# Fitting a nanobody to an Acetobacterium MpsC domain

How can one binder suit a surface where aromatic rings and leucines lie among acidic and basic side chains? Covering the oily groups is usually favorable, but burying their charged neighbors without partners is costly. This site, spanning helices and strands of the Na+-translocating membrane potential-generating system MpsC domain-containing protein from Acetobacterium, poses that problem. All structures and binding effects here are predicted by computation rather than measured in a laboratory.

Target sequence: MFTSDEKKRLLKTIADLLKEYRGAGPKSHYIKYCEQEIHIVVSGTLSPVEKYLVQTFGQEYIDAVYKFYYLTVEQAIQKMDQVFDGKHQMKLLEWEPDFLNDRVVYRIKHK

Starting nanobody: EVQLVESGGGVVQPGGSLRLSCVASRIGYVLLLAAWYRQTPGNQRDWLATINIGGDAEYADSVKGRFTVSRDNAKNTVYLQMNSLRPEDTALYYCRDGILGYWGQGTLVTVSS

Numbering runs sequentially along each chain, not by an antibody scheme. Initially, the binder's CDR1 loop lies mainly against the helical target residues Asp63, Tyr66, Lys67 and Tyr70. CDR2 and the framework meet the strands around target Leu93 and Glu94, while CDR3 spans both regions. Each trial mutates the incumbent, the best design so far.

## Leu32 to Ala, Leu33 to Ile, Glu58 to Asp, Tyr59 to Leu

What follows from reshaping CDR1 and CDR2 together?

A large predicted loss, with no reliable placement on the target. Alanine probably cannot match Leu32's reach to target Tyr66, Lys67 and Tyr70, and aspartate shortens a side chain lying against target Lys91, Leu93 and Lys109. No single mutation can be blamed.

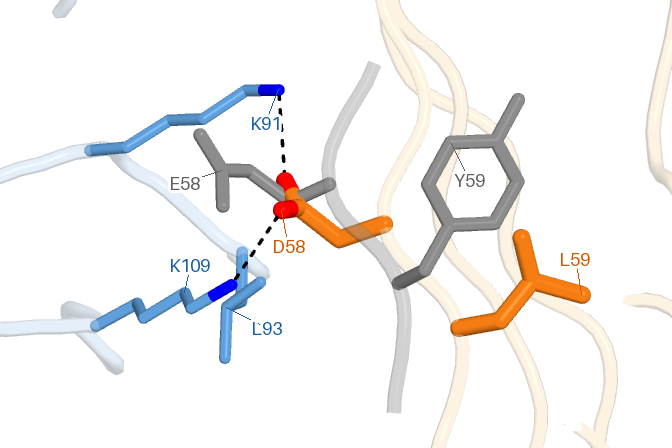
Glu58 to Asp and Tyr59 to Leu, with old side chains gray, new ones orange, and target Lys91, Leu93 and Lys109 blue. These views use one predicted model apiece and draw its polar contacts as dashes; the text goes by what most predictions agree on, which may be fewer bonds.

## Gly28 to Ser

How does a small side chain fare at this CDR1 position?

It brings a predicted loss and an uncertain binding arrangement. Gly28 only grazes target Tyr66 and Lys67, so contacts explain little; the loop may need glycine's flexibility.

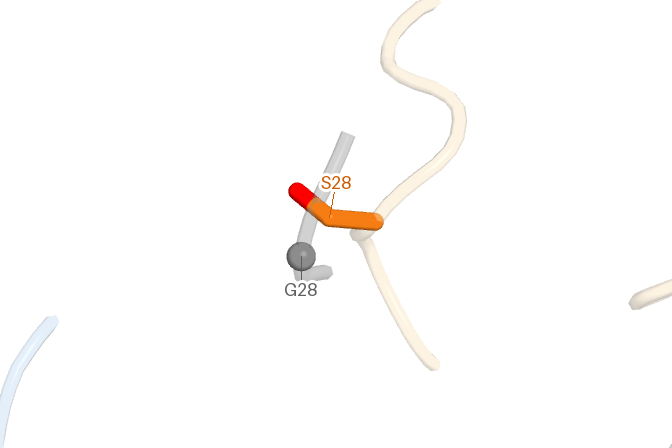
Gly28 to Ser, overlaid on the earlier pose, with no target residue near enough to draw.

## Ile99 to Thr

What does a smaller, more polar residue do in CDR3?

Threonine gives a predicted gain and joins the incumbent. It keeps isoleucine's contacts with target Tyr66, Tyr70 and Trp95, suggesting that less bulk fits better among these rings. Elsewhere, binder Leu33 reaches target Glu94, while binder Val30 leaves target Lys67.

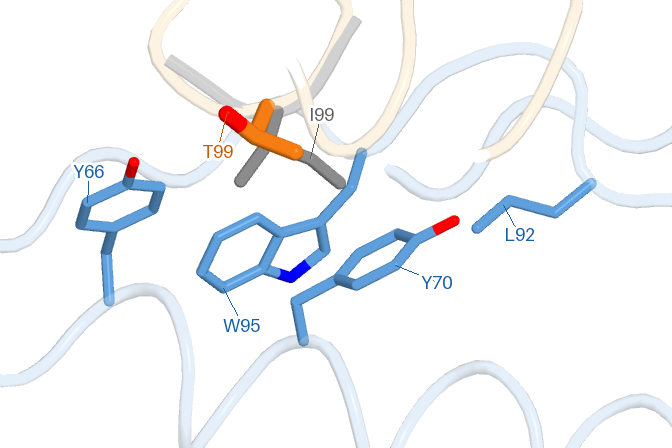
Ile99 to Thr beside target Tyr66, Tyr70, Leu92 and Trp95.

## Leu31 to Phe, Glu58 to Tyr

What if CDR1 and CDR2 each take an aromatic ring?

The result is a predicted loss, without a dependable pose. Leu31 has no lasting target contact, but Glu58 forms a salt bridge with target Lys109 that neutral tyrosine cannot replace. That may contribute, though neither mutation is tested alone.

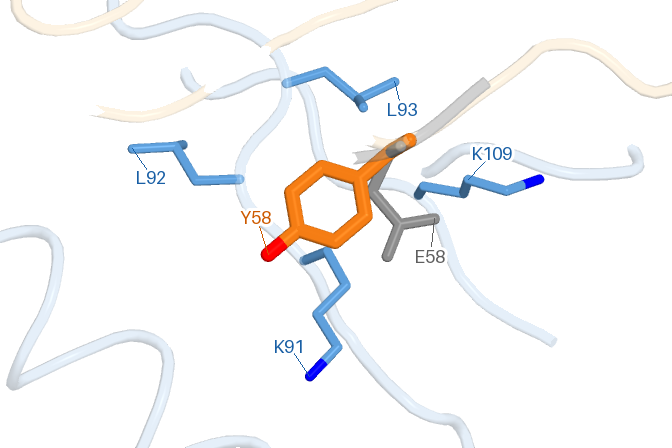
Glu58 to Tyr near target Lys91, Leu92, Leu93 and Lys109.

## Leu33 to Phe, Tyr59 to Glu

How do added bulk in CDR1 and an acid in CDR2 combine?

They produce a large predicted loss and leave the complex unresolved. Leu33 nestles against target Tyr70, Leu92, Leu93 and Glu94, where a rigid ring may not fit. Tyr59 merely brushes target Lys109, although replacing it could disturb the nanobody itself.

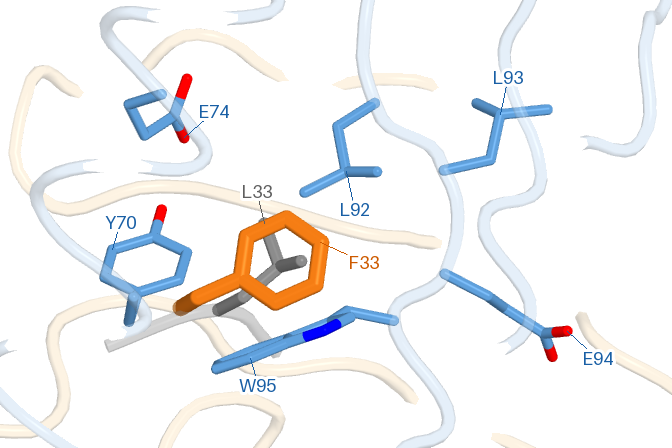
Leu33 to Phe among target Tyr70, Glu74, Leu92, Leu93, Glu94 and Trp95.

## Leu32 to Tyr, Thr99 to Gly, Leu100 to Arg, Gly101 to Lys

What comes of a CDR1 tyrosine and a more basic CDR3?

A predicted gain, and all four mutations carry forward. Tyr32 keeps leucine's contacts with target Tyr66, Lys67 and Tyr70 and adds a backbone hydrogen bond to the last. Gly99 trades threonine's packing for backbone hydrogen bonds to target Glu94 and Trp95, perhaps because glycine lets the loop approach the strand closely.

Arg100 retains contact with target Tyr66 but not Ile62, and Lys101 only skims target Gln59. Binder Tyr29 and Val30 lose their hold on target Tyr66. The gain belongs to the set as a whole.

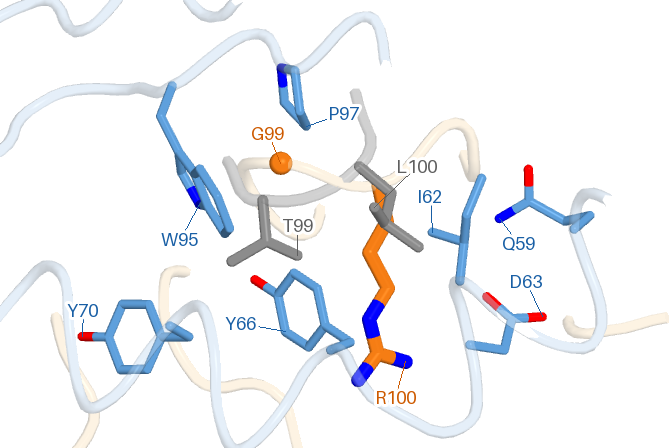
Thr99 to Gly and Leu100 to Arg, with target Gln59, Ile62, Tyr66, Tyr70 and Trp95.

## Tyr32 to Asn, Arg96 to Phe, Gly98 to Asp, Gly99 to Leu

Where does shrinking position 32 while rebuilding CDR3 lead?

To a large predicted loss, with no trustworthy placement. Phenylalanine cannot reproduce Arg96's salt bridges to target Glu94 and Glu96, and asparagine offers the helix less surface. Both glycines bond to target Trp95 through their backbones, which the new side chains might obstruct.

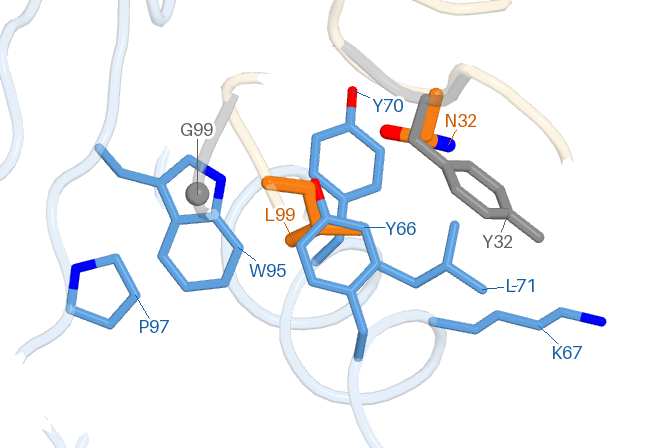
Tyr32 to Asn and Gly99 to Leu, overlaid on the earlier pose beside target Tyr66, Lys67, Tyr70 and Trp95.

## Tyr32 to Leu, Leu33 to Lys, Asp97 to Thr, Gly99 to Asn

What happens when CDR1 takes a positive charge and CDR3 sheds a negative one through these mutations?

The predicted loss is large, and the new contacts are unknown. Lysine may bury a charge where Leu33 meets target Tyr70 and Leu92, despite target Glu94 nearby. Asparagine could also upset Gly99's backbone pairing with target Trp95.

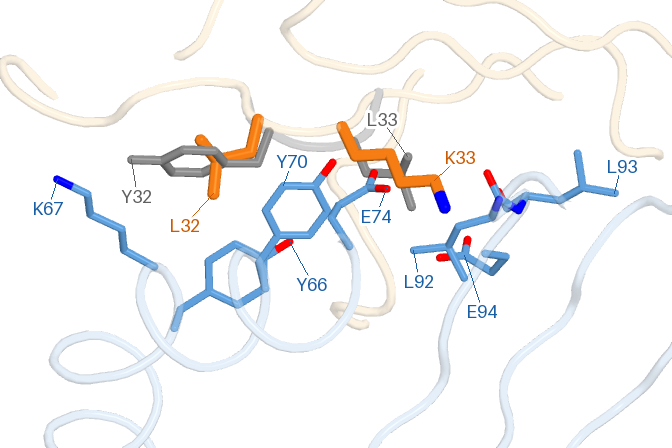
Tyr32 to Leu and Leu33 to Lys, overlaid on the earlier pose near target Tyr66, Tyr70, Leu92 and Glu94.

## Leu33 to Val, Arg96 to Ala, Gly99 to Ser, Tyr102 to Asp

How does the design respond to a shorter residue 33 and a more acidic CDR3?

It suffers a large predicted loss and finds no clear pose. Alanine removes the charge pairing with target Glu94 and Glu96, while aspartate replaces Tyr102, a hydrogen-bond partner of target Asp63. Repulsion between acids is one plausible contributor.

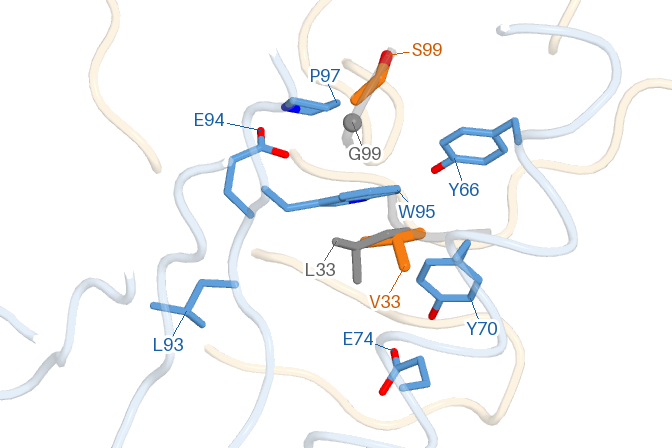
Leu33 to Val and Gly99 to Ser, overlaid on the earlier pose near target Tyr70, Leu93, Glu94 and Trp95.

## Ile53 to Thr, Gly98 to Thr

What is the effect of threonines in CDR2 and CDR3?

The pair yields a predicted gain and becomes the incumbent. Gly98 had backbone hydrogen bonds to target Tyr66 and Trp95; Thr98 rests against target Glu94 and bonds through its side chain to the backbone of target Trp95. Binder Tyr37 also regains packing with target Glu94. Position 53 gives up a faint contact with target Tyr70, so Thr98, offering both a methyl and a hydroxyl, seems the likelier contributor, though it is not isolated.

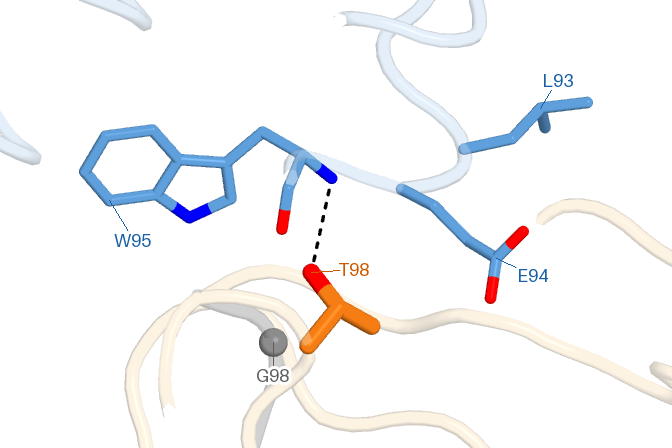
Gly98 to Thr alongside target Leu93, Glu94 and Trp95.

## Asp97 to Lys, Thr98 to Ser

What if CDR3 has a charge reversed and a methyl removed?

A large predicted loss follows. Lys97 still touches target Tyr66 but lacks aspartate's hydrogen bond to it. Ser98 keeps the bond to the target Trp95 backbone, yet neither it nor binder Leu33 rests against target Glu94. New links, including a salt bridge from binder Lys101 to target Asp98, apparently do not compensate.

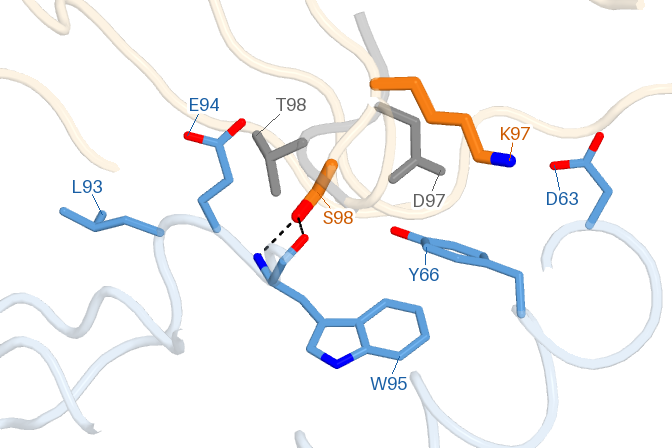
Asp97 to Lys and Thr98 to Ser, with target Asp63, Tyr66, Glu94 and Trp95.

## Tyr32 to Leu, Asn52 to Asp, Gly99 to Thr, Lys101 to Gln

How do earlier residues at 32 and 99 behave in a more negative binder?

The combination shows a large predicted loss. Leu32 keeps tyrosine's helix contacts, but Thr99 returns to the target's aromatic rings at the expense of backbone pairing with target Trp95. Asp52 puts like charge near target Glu74, and binder Asp97 leaves target Tyr66. These costs may outweigh new hydrogen bonds from binder Thr53 to target Glu74.

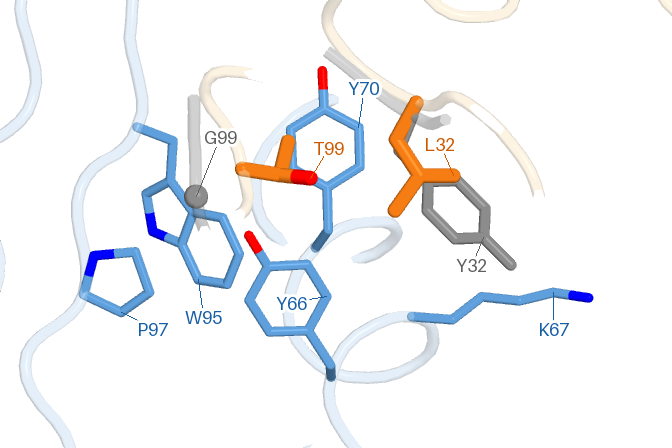
Gly99 to Thr and Tyr32 to Leu beside target Tyr66, Lys67, Tyr70 and Trp95.

## Tyr32 to His, Arg96 to Pro, Asp97 to Ser, Gly99 to Ser

What results from a smaller CDR1 ring and fewer charges in CDR3?

Modelling gives a large predicted loss and no settled complex. The mutations remove Arg96's salt bridges and the Asp97 carboxylate that bonds to target Tyr66. Proline might also distort the loop that presents residue 99 to target Trp95.

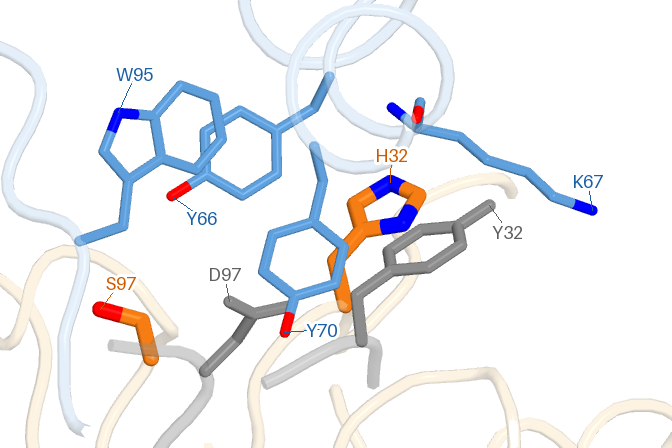
Tyr32 to His and Asp97 to Ser near target Tyr66, Lys67, Tyr70 and Trp95.

## Tyr29 to Ser, Arg100 to Val

What does trimming side chains in CDR1 and CDR3 do?

Predicted binding is essentially unchanged, so the incumbent stays. Position 29 has no persistent target contact either way. Val100 only grazes target Tyr66, which arginine lay against, but a new salt bridge from binder Lys101 to target Asp98 may offset this.

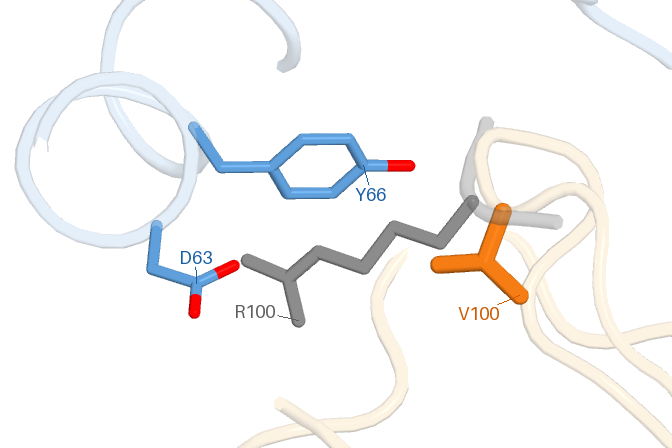
Arg100 to Val with target Asp63 and Tyr66.

## Tyr29 to Ser

And how does this CDR1 mutation fare alone?

It causes a large predicted loss. Neither side chain steadily touches the target, yet binder Asp97 loses packing with target Tyr66, and binder Thr98 loses its bond to the target Trp95 backbone. The effect appears indirect, and the contacts do not clearly explain why adding Val100 masks it.

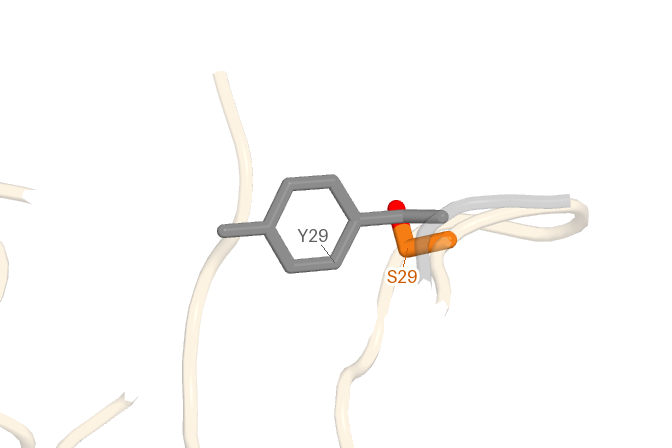
Tyr29 to Ser, with no target residue near enough to draw.

## Gly54 to Ser, Arg100 to Val

What if the CDR3 valine accompanies a CDR2 serine instead?

This pairing ends in a large predicted loss. Position 54 stays off the interface, while Val100 and binder Asp97 lose contact with target Tyr66, and binder Thr98 bonds to that tyrosine instead. CDR3 seems to rearrange, but valine was tolerated alongside Ser29 and cannot simply be blamed.

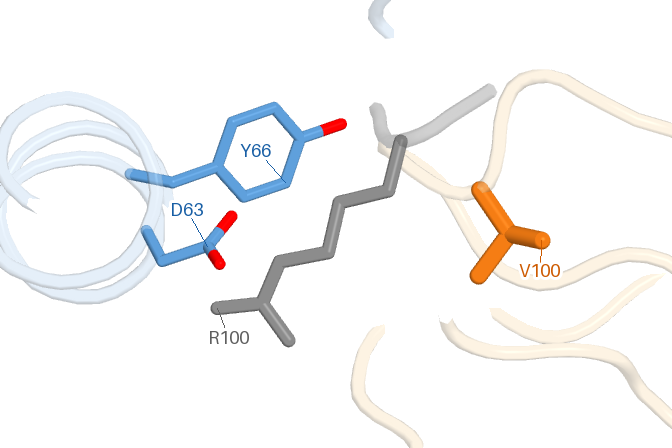
Arg100 to Val shown with target Asp63 and Tyr66.

## Tyr32 to Phe, Leu33 to Val

What happens when CDR1 sheds a hydroxyl and a carbon?

The outcome is a large predicted loss, with the binder's position uncertain. Phenylalanine preserves the ring facing the target helix, but valine may fall short of Leu33's partners, target Tyr70, Leu92 and Glu94. The missing hydroxyl could matter too.

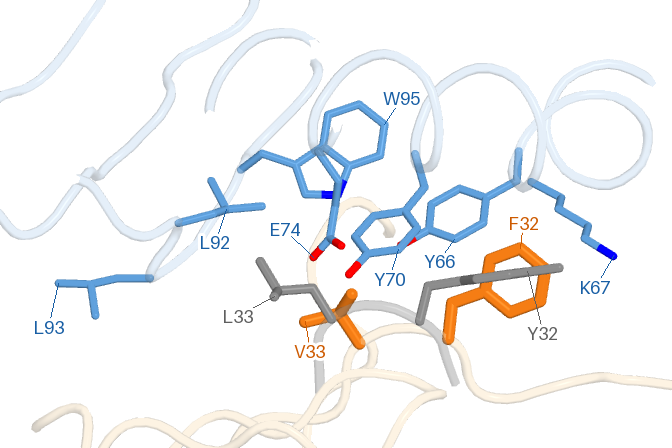
Tyr32 to Phe and Leu33 to Val among target Tyr66, Lys67, Tyr70 and Leu92.

## What this target wants from a binder

The best design overall carries Leu32 to Tyr, Ile53 to Thr, Gly98 to Thr, Ile99 to Gly, Leu100 to Arg and Gly101 to Lys. It shows a large predicted gain over the start, with a confidently modelled interface.

Final sequence: EVQLVESGGGVVQPGGSLRLSCVASRIGYVLYLAAWYRQTPGNQRDWLATINTGGDAEYADSVKGRFTVSRDNAKNTVYLQMNSLRPEDTALYYCRDTGRKYWGQGTLVTVSS

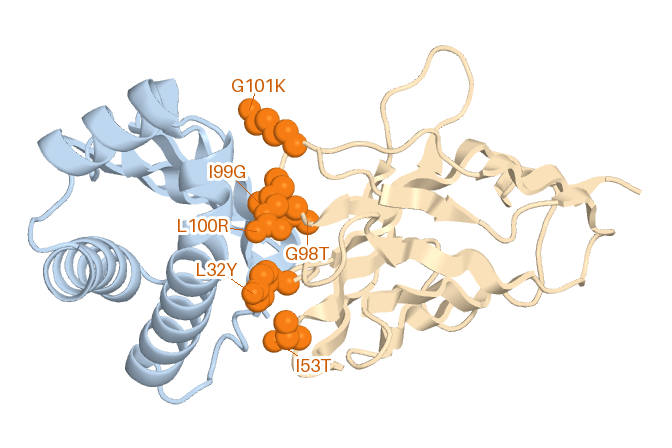
The final complex, with the target pale blue, the binder pale orange and side chains that differ from the start as orange spheres.

The predictions favor a CDR3 that hydrogen-bonds to the backbone of target Trp95, using threonine at 98 and glycine at 99. Complementary polar groups surround this pair: binder Arg96 meets target Glu94 and Glu96, binder Asp97 meets target Tyr66, and binder Arg26 and Tyr102 meet target Asp63.

In CDR1, they favor tyrosine at 32 against the helix and leucine at 33 between helix and strand. Binder Tyr37, Trp47 and Thr50, never varied, cover the strands, and glutamate at 58 pairs with target Lys109.

The predictions disfavor designs that replace binder Leu33, Glu58, Arg96 or Asp97, restore a side chain at 99, or set acids beside target acids, although this evidence comes from combined mutations. They also suggest care with binder Gly28 and Tyr29, where single mutations weaken predicted binding despite little direct contact.